The starting design is a nanobody modelled against a bacterial protein of the nuclear transport factor 2 family.

Target sequence: MKADIRELQQAFDHAELHADTNRLNALLADDFMSIGERGYLLDKRQWIDRHADFAYLSLTTTELDVRRYDRAAIVRCVQRSRATWRGEVMTLTVRLSQVWTELPDGWRLAGIQFSSLDPV

Starting nanobody: QVQLQESGGGLVQPGGSLRLSCAASGDILGLSAMGWYRQSPGKQRELVATILGFIGTKHVYSVKGRFTISRENAKNAWYLQMNSLKPEDTGVYYCHAARLGGPDSWGQGTQVTVSS

A model of the two together, with the target as the first chain:
């Protein structure tokens, strides 16, 4: 059965918004890596554990583009969010890409990279 | 783990500028946050600005547009450029570092006094 990548992306956003660590563990590939807008790398464990200090208050995805390449898909979108880091509120606007790949046990998010769209 | 040392504090008139420096004893590439907090008399420490490795920079609203945080990886250092200083900016400024899952590191603090 072919996965709906848009539904997977929505599930990922929902898990992020609610800091649903069990769901994130299921959605991310074991070798998942992220690249932050300043070049900082997080692996799967670090990505999930960042929710100890970082939480979204709201998360809105627009300009969603999904490109499928056999056993891979690239998602690009714009996200606007309100978030807290150690109780301090911030607003973030980013353009991002996600690489989803079909593994033997299903589709998993293998990587995500951010680029800031915040005003200077 | 990481030892931090601030420099650059002092006495300045309203409207003036200061540049704070934080030197770290060791590689800063593993830090999830590198920033500055301040404490006014009788108040809790508050975040001023930080570089969040997995996102970007954050400045609190009261200093937005006036303060700029930057880092210099080659020197294991980060800086707070403070412009258009106001009396309410008076306090002890602490550099701060954090790792995911590890304890925070703090400098000893440097006094900034904005007074006529």

Every structure and binding effect described here comes from computation, not measurement. Residues are numbered sequentially along each chain, not by an antibody scheme.

In the binder's CDR2 loop, Leu52, Phe54 and Ile55 lie across a largely hydrophobic surface formed by the target's Leu42, Arg50, Phe54, Trp85, Met90 and Leu92. Both chains have a Phe54. The CDR1 backbone hydrogen-bonds to target Tyr40, and Asp104 of CDR3 forms a salt bridge with target Arg86. All changes are made in the binder.

Q: What does L29S/G30R/L31F/G53S do? Binder Gly30 and Leu31 make backbone hydrogen bonds to target Tyr40, which Gly53 grazes, while Leu29 has no steady partner.

A: Predicted binding is far weaker, and no reliable pose emerges. The loss cannot be traced to any one change.

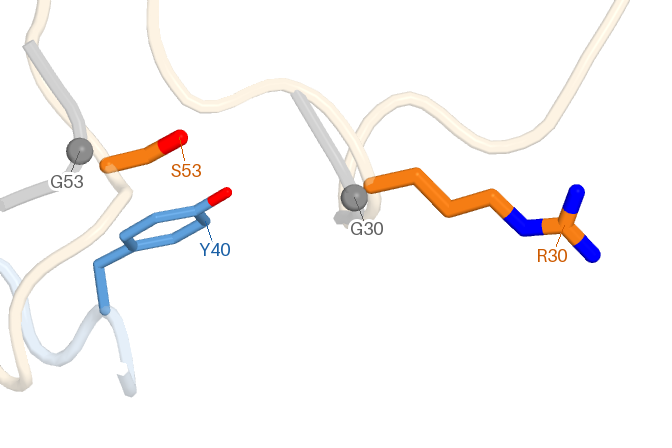
G53S and G30R, overlaid on the earlier pose near target Tyr40, with old side chains gray, new ones orange and target residues blue. Here and below, any dashes link polar atoms that lie close in one sampled model; the text counts only contacts that most of the models share.

Q: How about G30R/S32I/G53A/I55T? The first three positions border target Tyr40, and binder Ile55 rests against target Phe54 and Leu92.

A: This candidate scores far below the start, with no convincing placement. A more polar residue at 55 may cost hydrophobic contact, though that change is not isolated.

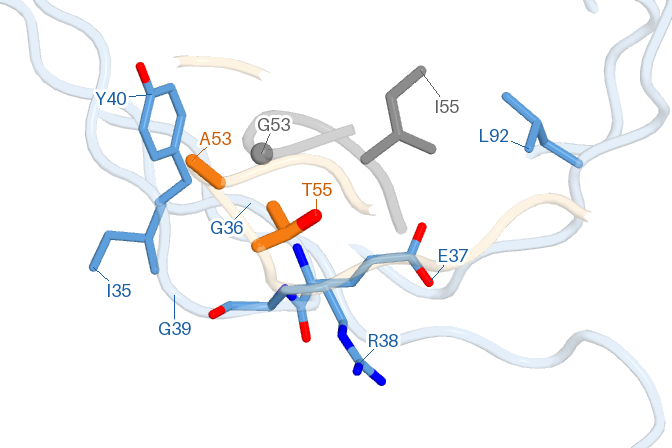
I55T and G53A, overlaid on the earlier pose near target Glu37, Tyr40 and Leu92.

Q: Binder Lys58 lies along target Glu88 and Met90 and hydrogen-bonds to the backbone of Val89. What follows from K58A?

A: The change is predicted to be advantageous, and this becomes the working design. Ala58 sits against target Met90 and Leu92. The pose shifts, giving binder Gly53 a backbone-to-backbone hydrogen bond with target Glu37 while shedding some contact with target Trp85. Removing the long, charged side chain may let CDR2 settle more snugly.

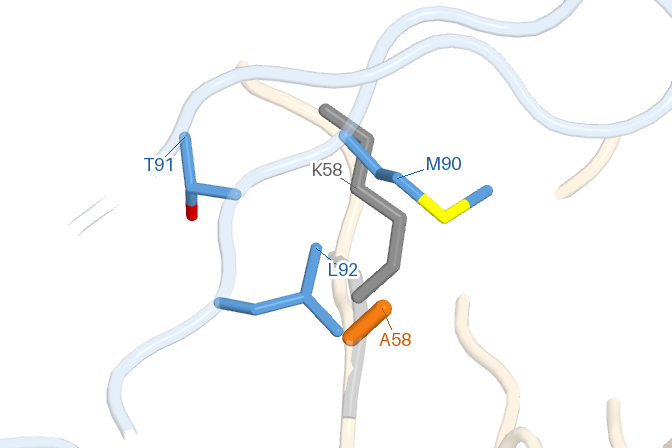
K58A beside target Met90, Thr91 and Leu92, with the old binder overlaid on the new pose.

Q: Binder Gly56 only brushes target Glu37, Leu92 and Ser116. What does G56V do?

A: Predicted binding is weaker. Valine meets target Glu37, Val94 and Ser116, but binder Ile51, Leu52 and Ala58 each lose a contact. In this setting, the added bulk seems to displace its neighbours.

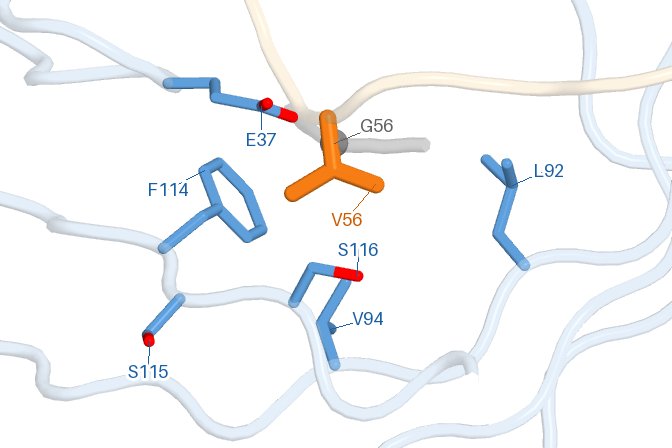
G56V among target Glu37, Leu92, Val94 and Ser116.

Q: And G30Y/F54I/T57I/H96E? Binder Phe54 nestles among target Tyr40, Leu42, Arg50, Phe54 and Trp85, and Thr57 has a backbone hydrogen bond to target Ser116. Binder Gly30 grazes target Tyr40, and His96 lacks a steady partner.

A: The set is predicted to be very damaging, leaving no dependable pose. Losing the well-surrounded aromatic ring is one plausible cause.

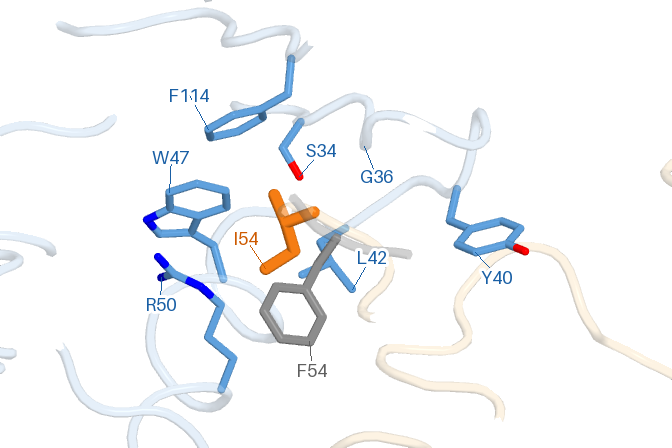
F54I near target Tyr40, Leu42, Trp47 and Arg50.

Q: What does G56F make of the glycine's faint contact with target Glu37, Leu92 and Ser116?

A: It scores far below the working design. The ring reaches target Glu37, Leu92 and Val94, but the binder moves and its Gly53 loses the backbone bond to Glu37. Phenylalanine is probably too large for this space.

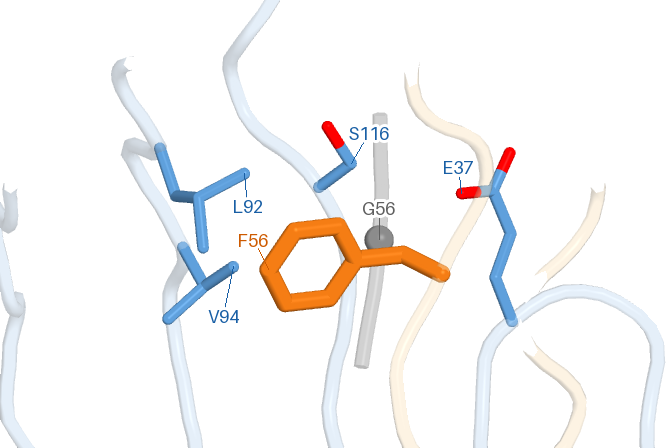
G56F with target Glu37, Leu92, Val94 and Ser116.

Q: What happens with F54I alone, replacing the ring held among target Tyr40, Leu42, Arg50, Phe54 and Trp85?

A: Predicted binding is much weaker, and the binder cannot be placed with confidence. Hydrophobicity alone appears insufficient, perhaps because branched isoleucine lacks the ring's reach and flat face.

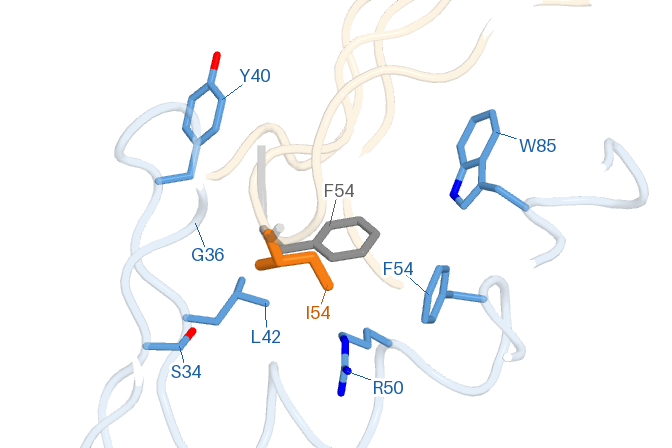
F54I amid target Tyr40, Leu42, Arg50, Phe54 and Trp85.

Q: How does I28L/F54Y/G56F/R99G fare? Besides the binder's enclosed Phe54 and lightly engaged Gly56, it alters Ile28, which skims target Arg38, and Arg99, whose backbone bonds to target Arg86.

A: It scores far below the working design. In a shifted pose, Tyr54 keeps only target Leu42 and Arg50, and Phe56 meets target Leu92 and Val94. Gly99 loses the hydrogen bond, and Leu28 has no lasting contact. G56F, already damaging alone, probably contributes.

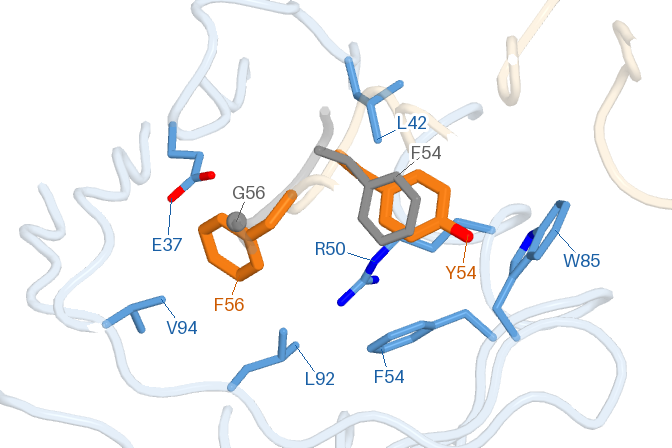
F54Y and G56F with target Leu42, Arg50, Leu92 and Val94.

Q: Binder Gly30, Leu31 and Ser32 all brush target Tyr40, while Thr50 leans on target Met90. What comes of G30M/L31Q/S32R/T50N?

A: A heavily damaging effect is predicted. Longer side chains could crowd CDR1, but without a trustworthy pose the contacts offer no explanation.

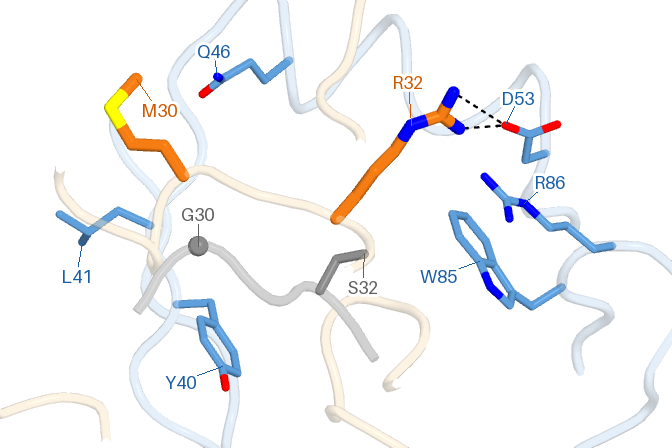
S32R and G30M with target Tyr40, Asp53, Trp85 and Arg86.

Q: What about G30Y/L52I/G56V/L100I? Binder Leu52 contacts target Phe54 and Trp85, Leu100 contacts target Arg50, and both glycines make only glancing contact.

A: Predicted binding is stronger, and all four changes join K58A in the working design. The pose shifts, with Ile100 spanning target Leu42, Gln46, Asp49 and Arg50. Ile52 meets target Trp85 and Met90, Val56 meets target Glu37, Val94 and Ser116, and Tyr30 has no steady partner. Broader packing may explain the gain, but no single change can claim it. Since G56V was damaging alone, its partners apparently offset or remove its cost.

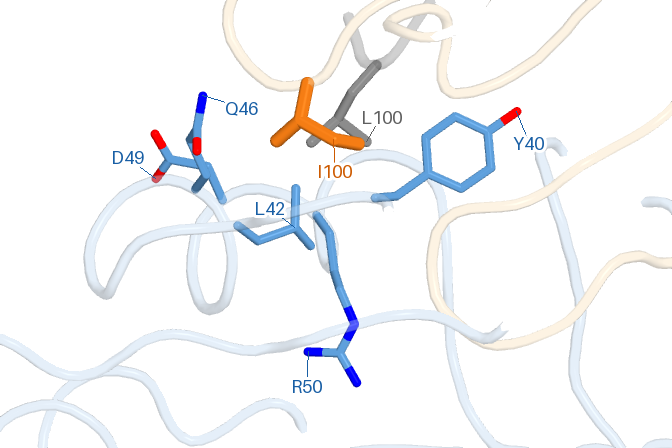
L100I beside target Leu42, Gln46, Asp49 and Arg50.

Q: What does I28S/V56H/T57W/I100R do? It replaces the binder's newly packed Val56 and Ile100, along with Ile28, near target Tyr40, and Thr57, whose backbone now bonds to target Glu37.

A: The candidate scores far below the working design. His56 hydrogen-bonds to target Glu37, and Trp57 lies against target Arg38. Arg100 forms a salt bridge with target Asp49 but approaches the like-charged Arg45. As the pose moves, binder Phe54 loses target Arg50, Phe54 and Trp85, which likely outweighs the new polar bonds.

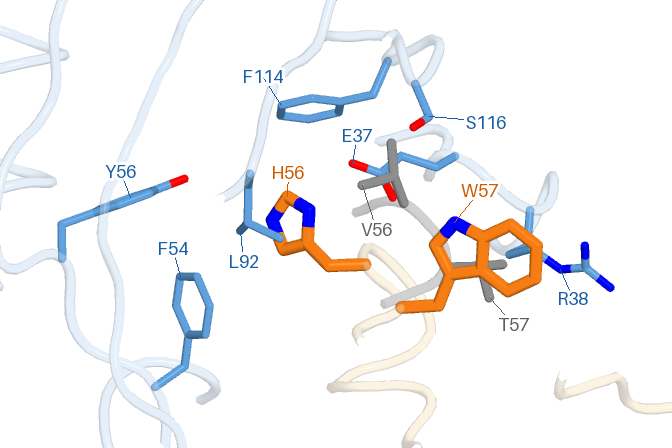
V56H and T57W with target Glu37, Arg38 and Phe54.

Q: And I55G/A58L/A98E/I100F? Binder Ile55 touches target Phe54 and Phe114 and shares a backbone bond with Glu37. Binder Ile100 covers the target helix around Asp49, while the alanines graze target Met90 and Trp85, respectively.

A: Predicted binding is far weaker, with no credible pose. Stripping one packed side chain while enlarging three others may spoil the fit.

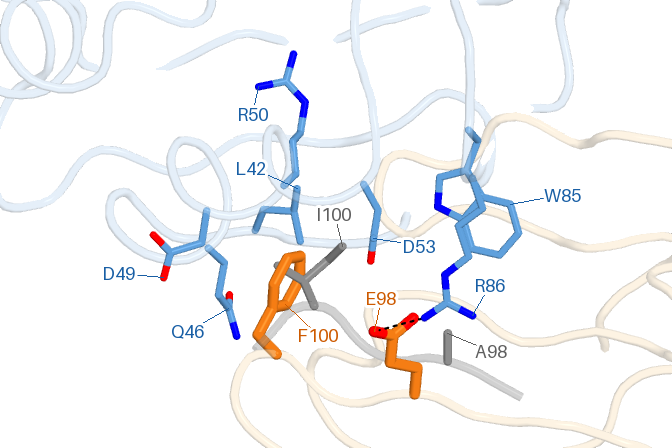
I100F and A98E with target Gln46, Asp49, Arg50, Trp85 and Arg86.

Q: Binder Ala33, Ile52 and Phe54 all touch target Trp85, and Thr57 bonds to target Glu37. How does A33L/I52L/F54D/T57I turn out?

A: It is predicted to be severely damaging, and no clear binding mode remains. Putting charged aspartate in the ring's largely hydrophobic site is a likely contributor.

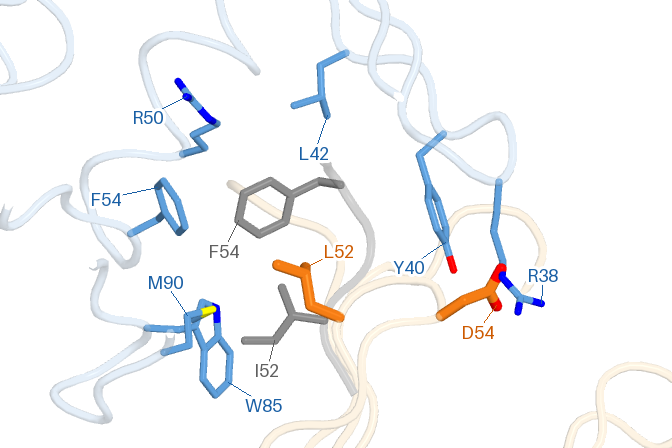
F54D and I52L, overlaid on the earlier pose near target Leu42, Arg50, Phe54, Trp85 and Met90.

Q: Binder Gly53 just reaches target Tyr40. What is the effect of G53N?

A: The change is predicted to be tolerated, scoring about level with the working design, which keeps its glycine. Asn53 only skims target Arg38 and Tyr40. Binder Ser32 and Phe54 gain contact with that tyrosine, while Arg71 loses its hydrogen bond to it and Ile52 loses target Met90. These exchanges seem to cancel.

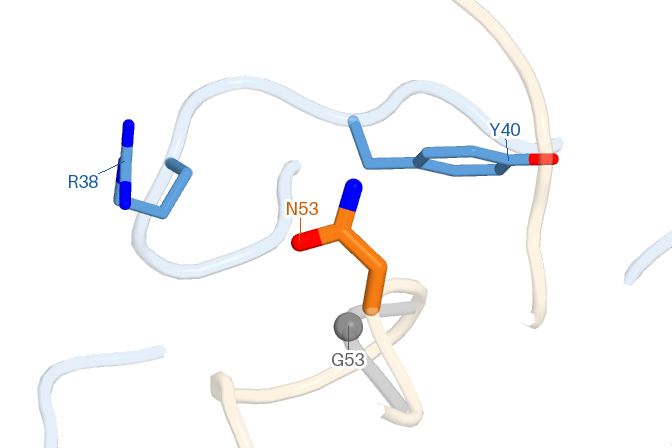
G53N next to target Arg38 and Tyr40.

Q: What of T50L/V56L/H96Q/I100E? Binder Thr50 and His96 rest on target Trp85, with His96 also bonding to target Arg86. Val56 adjoins target Val94, and Ile100 adjoins target Asp49.

A: This one scores far below the working design and yields no reliable pose. Glutamate near target Asp49 could be repelled, though any of the four changes may matter.

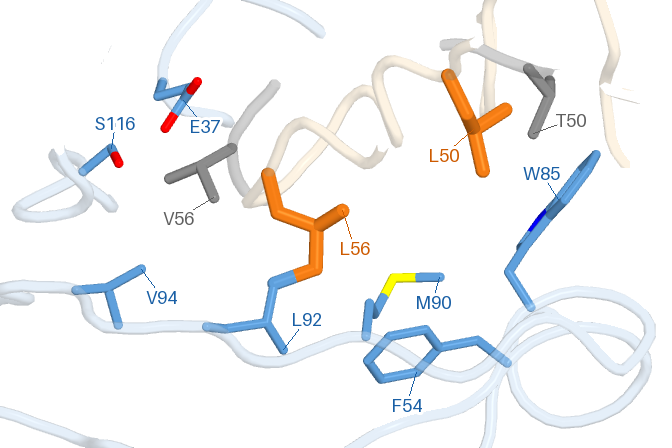
V56L and T50L with target Glu37, Trp85, Met90 and Val94.

Q: Binder Leu31 makes only slight contact with target Tyr40. What does L31F do alone?

A: Predicted binding is much weaker, and the placement becomes uncertain. So slight a contact does not explain this. The leucine might instead support the shape of CDR1.

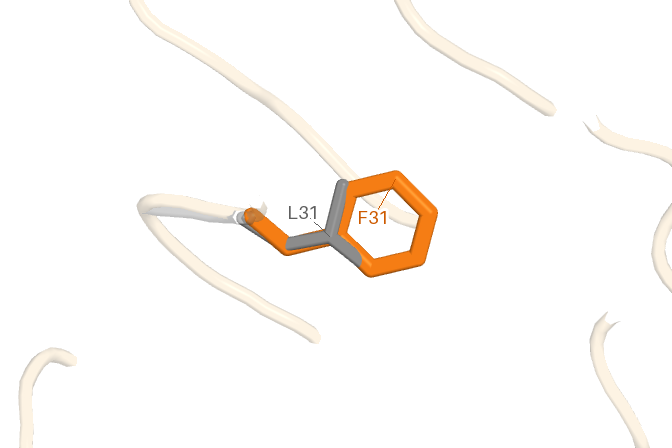
L31F, overlaid on the earlier pose, with no target residue close enough to draw.

Q: How does G53T play out, at the glycine that grazes target Tyr40?

A: It is predicted to be very damaging. Thr53 presses against that tyrosine, but binder Ile55 loses its backbone bond to target Glu37, Val56 also leaves Glu37, and binder Phe54 parts from target Trp85. Since asparagine is tolerated, threonine's branching right beside the backbone is a likelier cause than size alone.

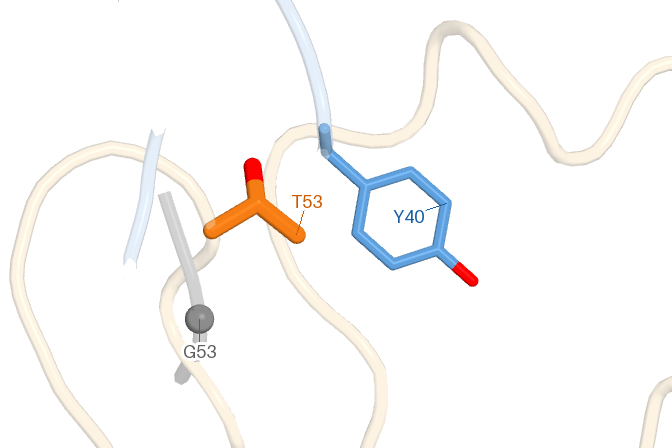
G53T beside target Tyr40.

Q: Binder Phe54 sits among target Leu42, Arg50, Phe54 and Trp85. What happens with F54L?

A: The candidate scores far below the working design. Of those partners, leucine retains only target Phe54. As with isoleucine, an aliphatic side chain seems unable to span this site.

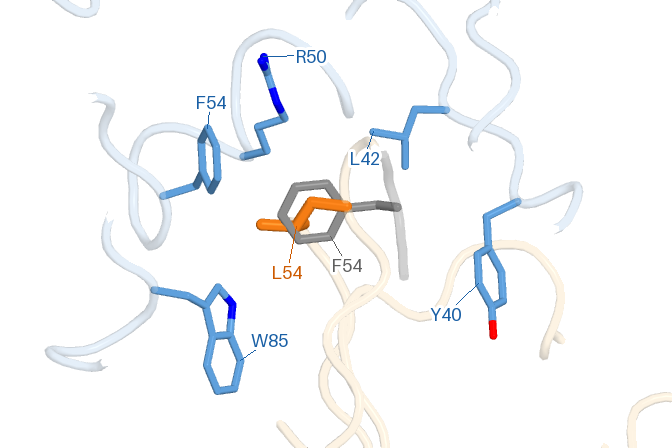
F54L among target Leu42, Arg50, Phe54 and Trp85.

The best design overall carries G30Y/L52I/G56V/K58A/L100I. Its predicted binding is far stronger than that of the start, and its interface is modelled with moderate confidence.

Final nanobody: QVQLQESGGGLVQPGGSLRLSCAASGDILYLSAMGWYRQSPGKQRELVATIIGFIVTAHVYSVKGRFTISRENAKNAWYLQMNSLKPEDTGVYYCHAARIGGPDSWGQGTQVTVSS

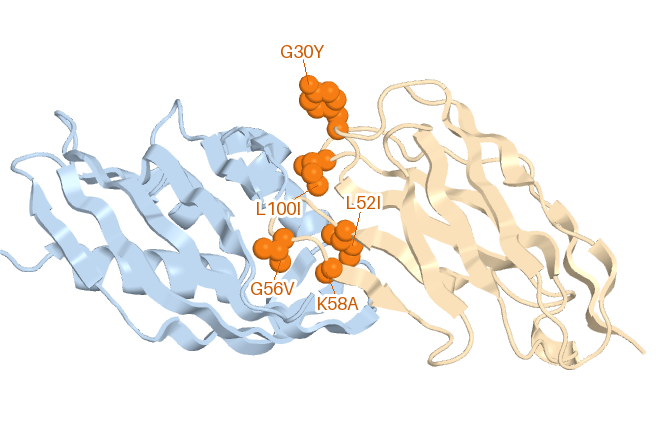
The whole final complex, with the target pale blue, the binder pale orange and the side chains that differ from the start as orange spheres.

Against this target, the predictions favor a binder built around phenylalanine at 54, bridging target Leu42, Arg50, Phe54 and Trp85. Alanine at 58 is the one gain shown in isolation. Medium-sized hydrophobic residues complete the surface: Ile52 by target Trp85 and Met90, Ile55 by target Phe54 and Phe114, Val56 by target Val94, and Ile100 on the target helix. The changes at 52, 56 and 100 are supported only as a group, together with G30Y. The favored model also has CDR2 backbone hydrogen bonds to target Glu37, binder Ala33, Thr50 and His96 around target Trp85, and binder His96 and Asp104 bonded to target Arg86.

The predictions argue against aliphatic replacements at binder position 54, threonine at 53, and phenylalanine at 31 or 56. They also disfavor candidates that gain a local contact while pulling the binder's Phe54 away from its partners.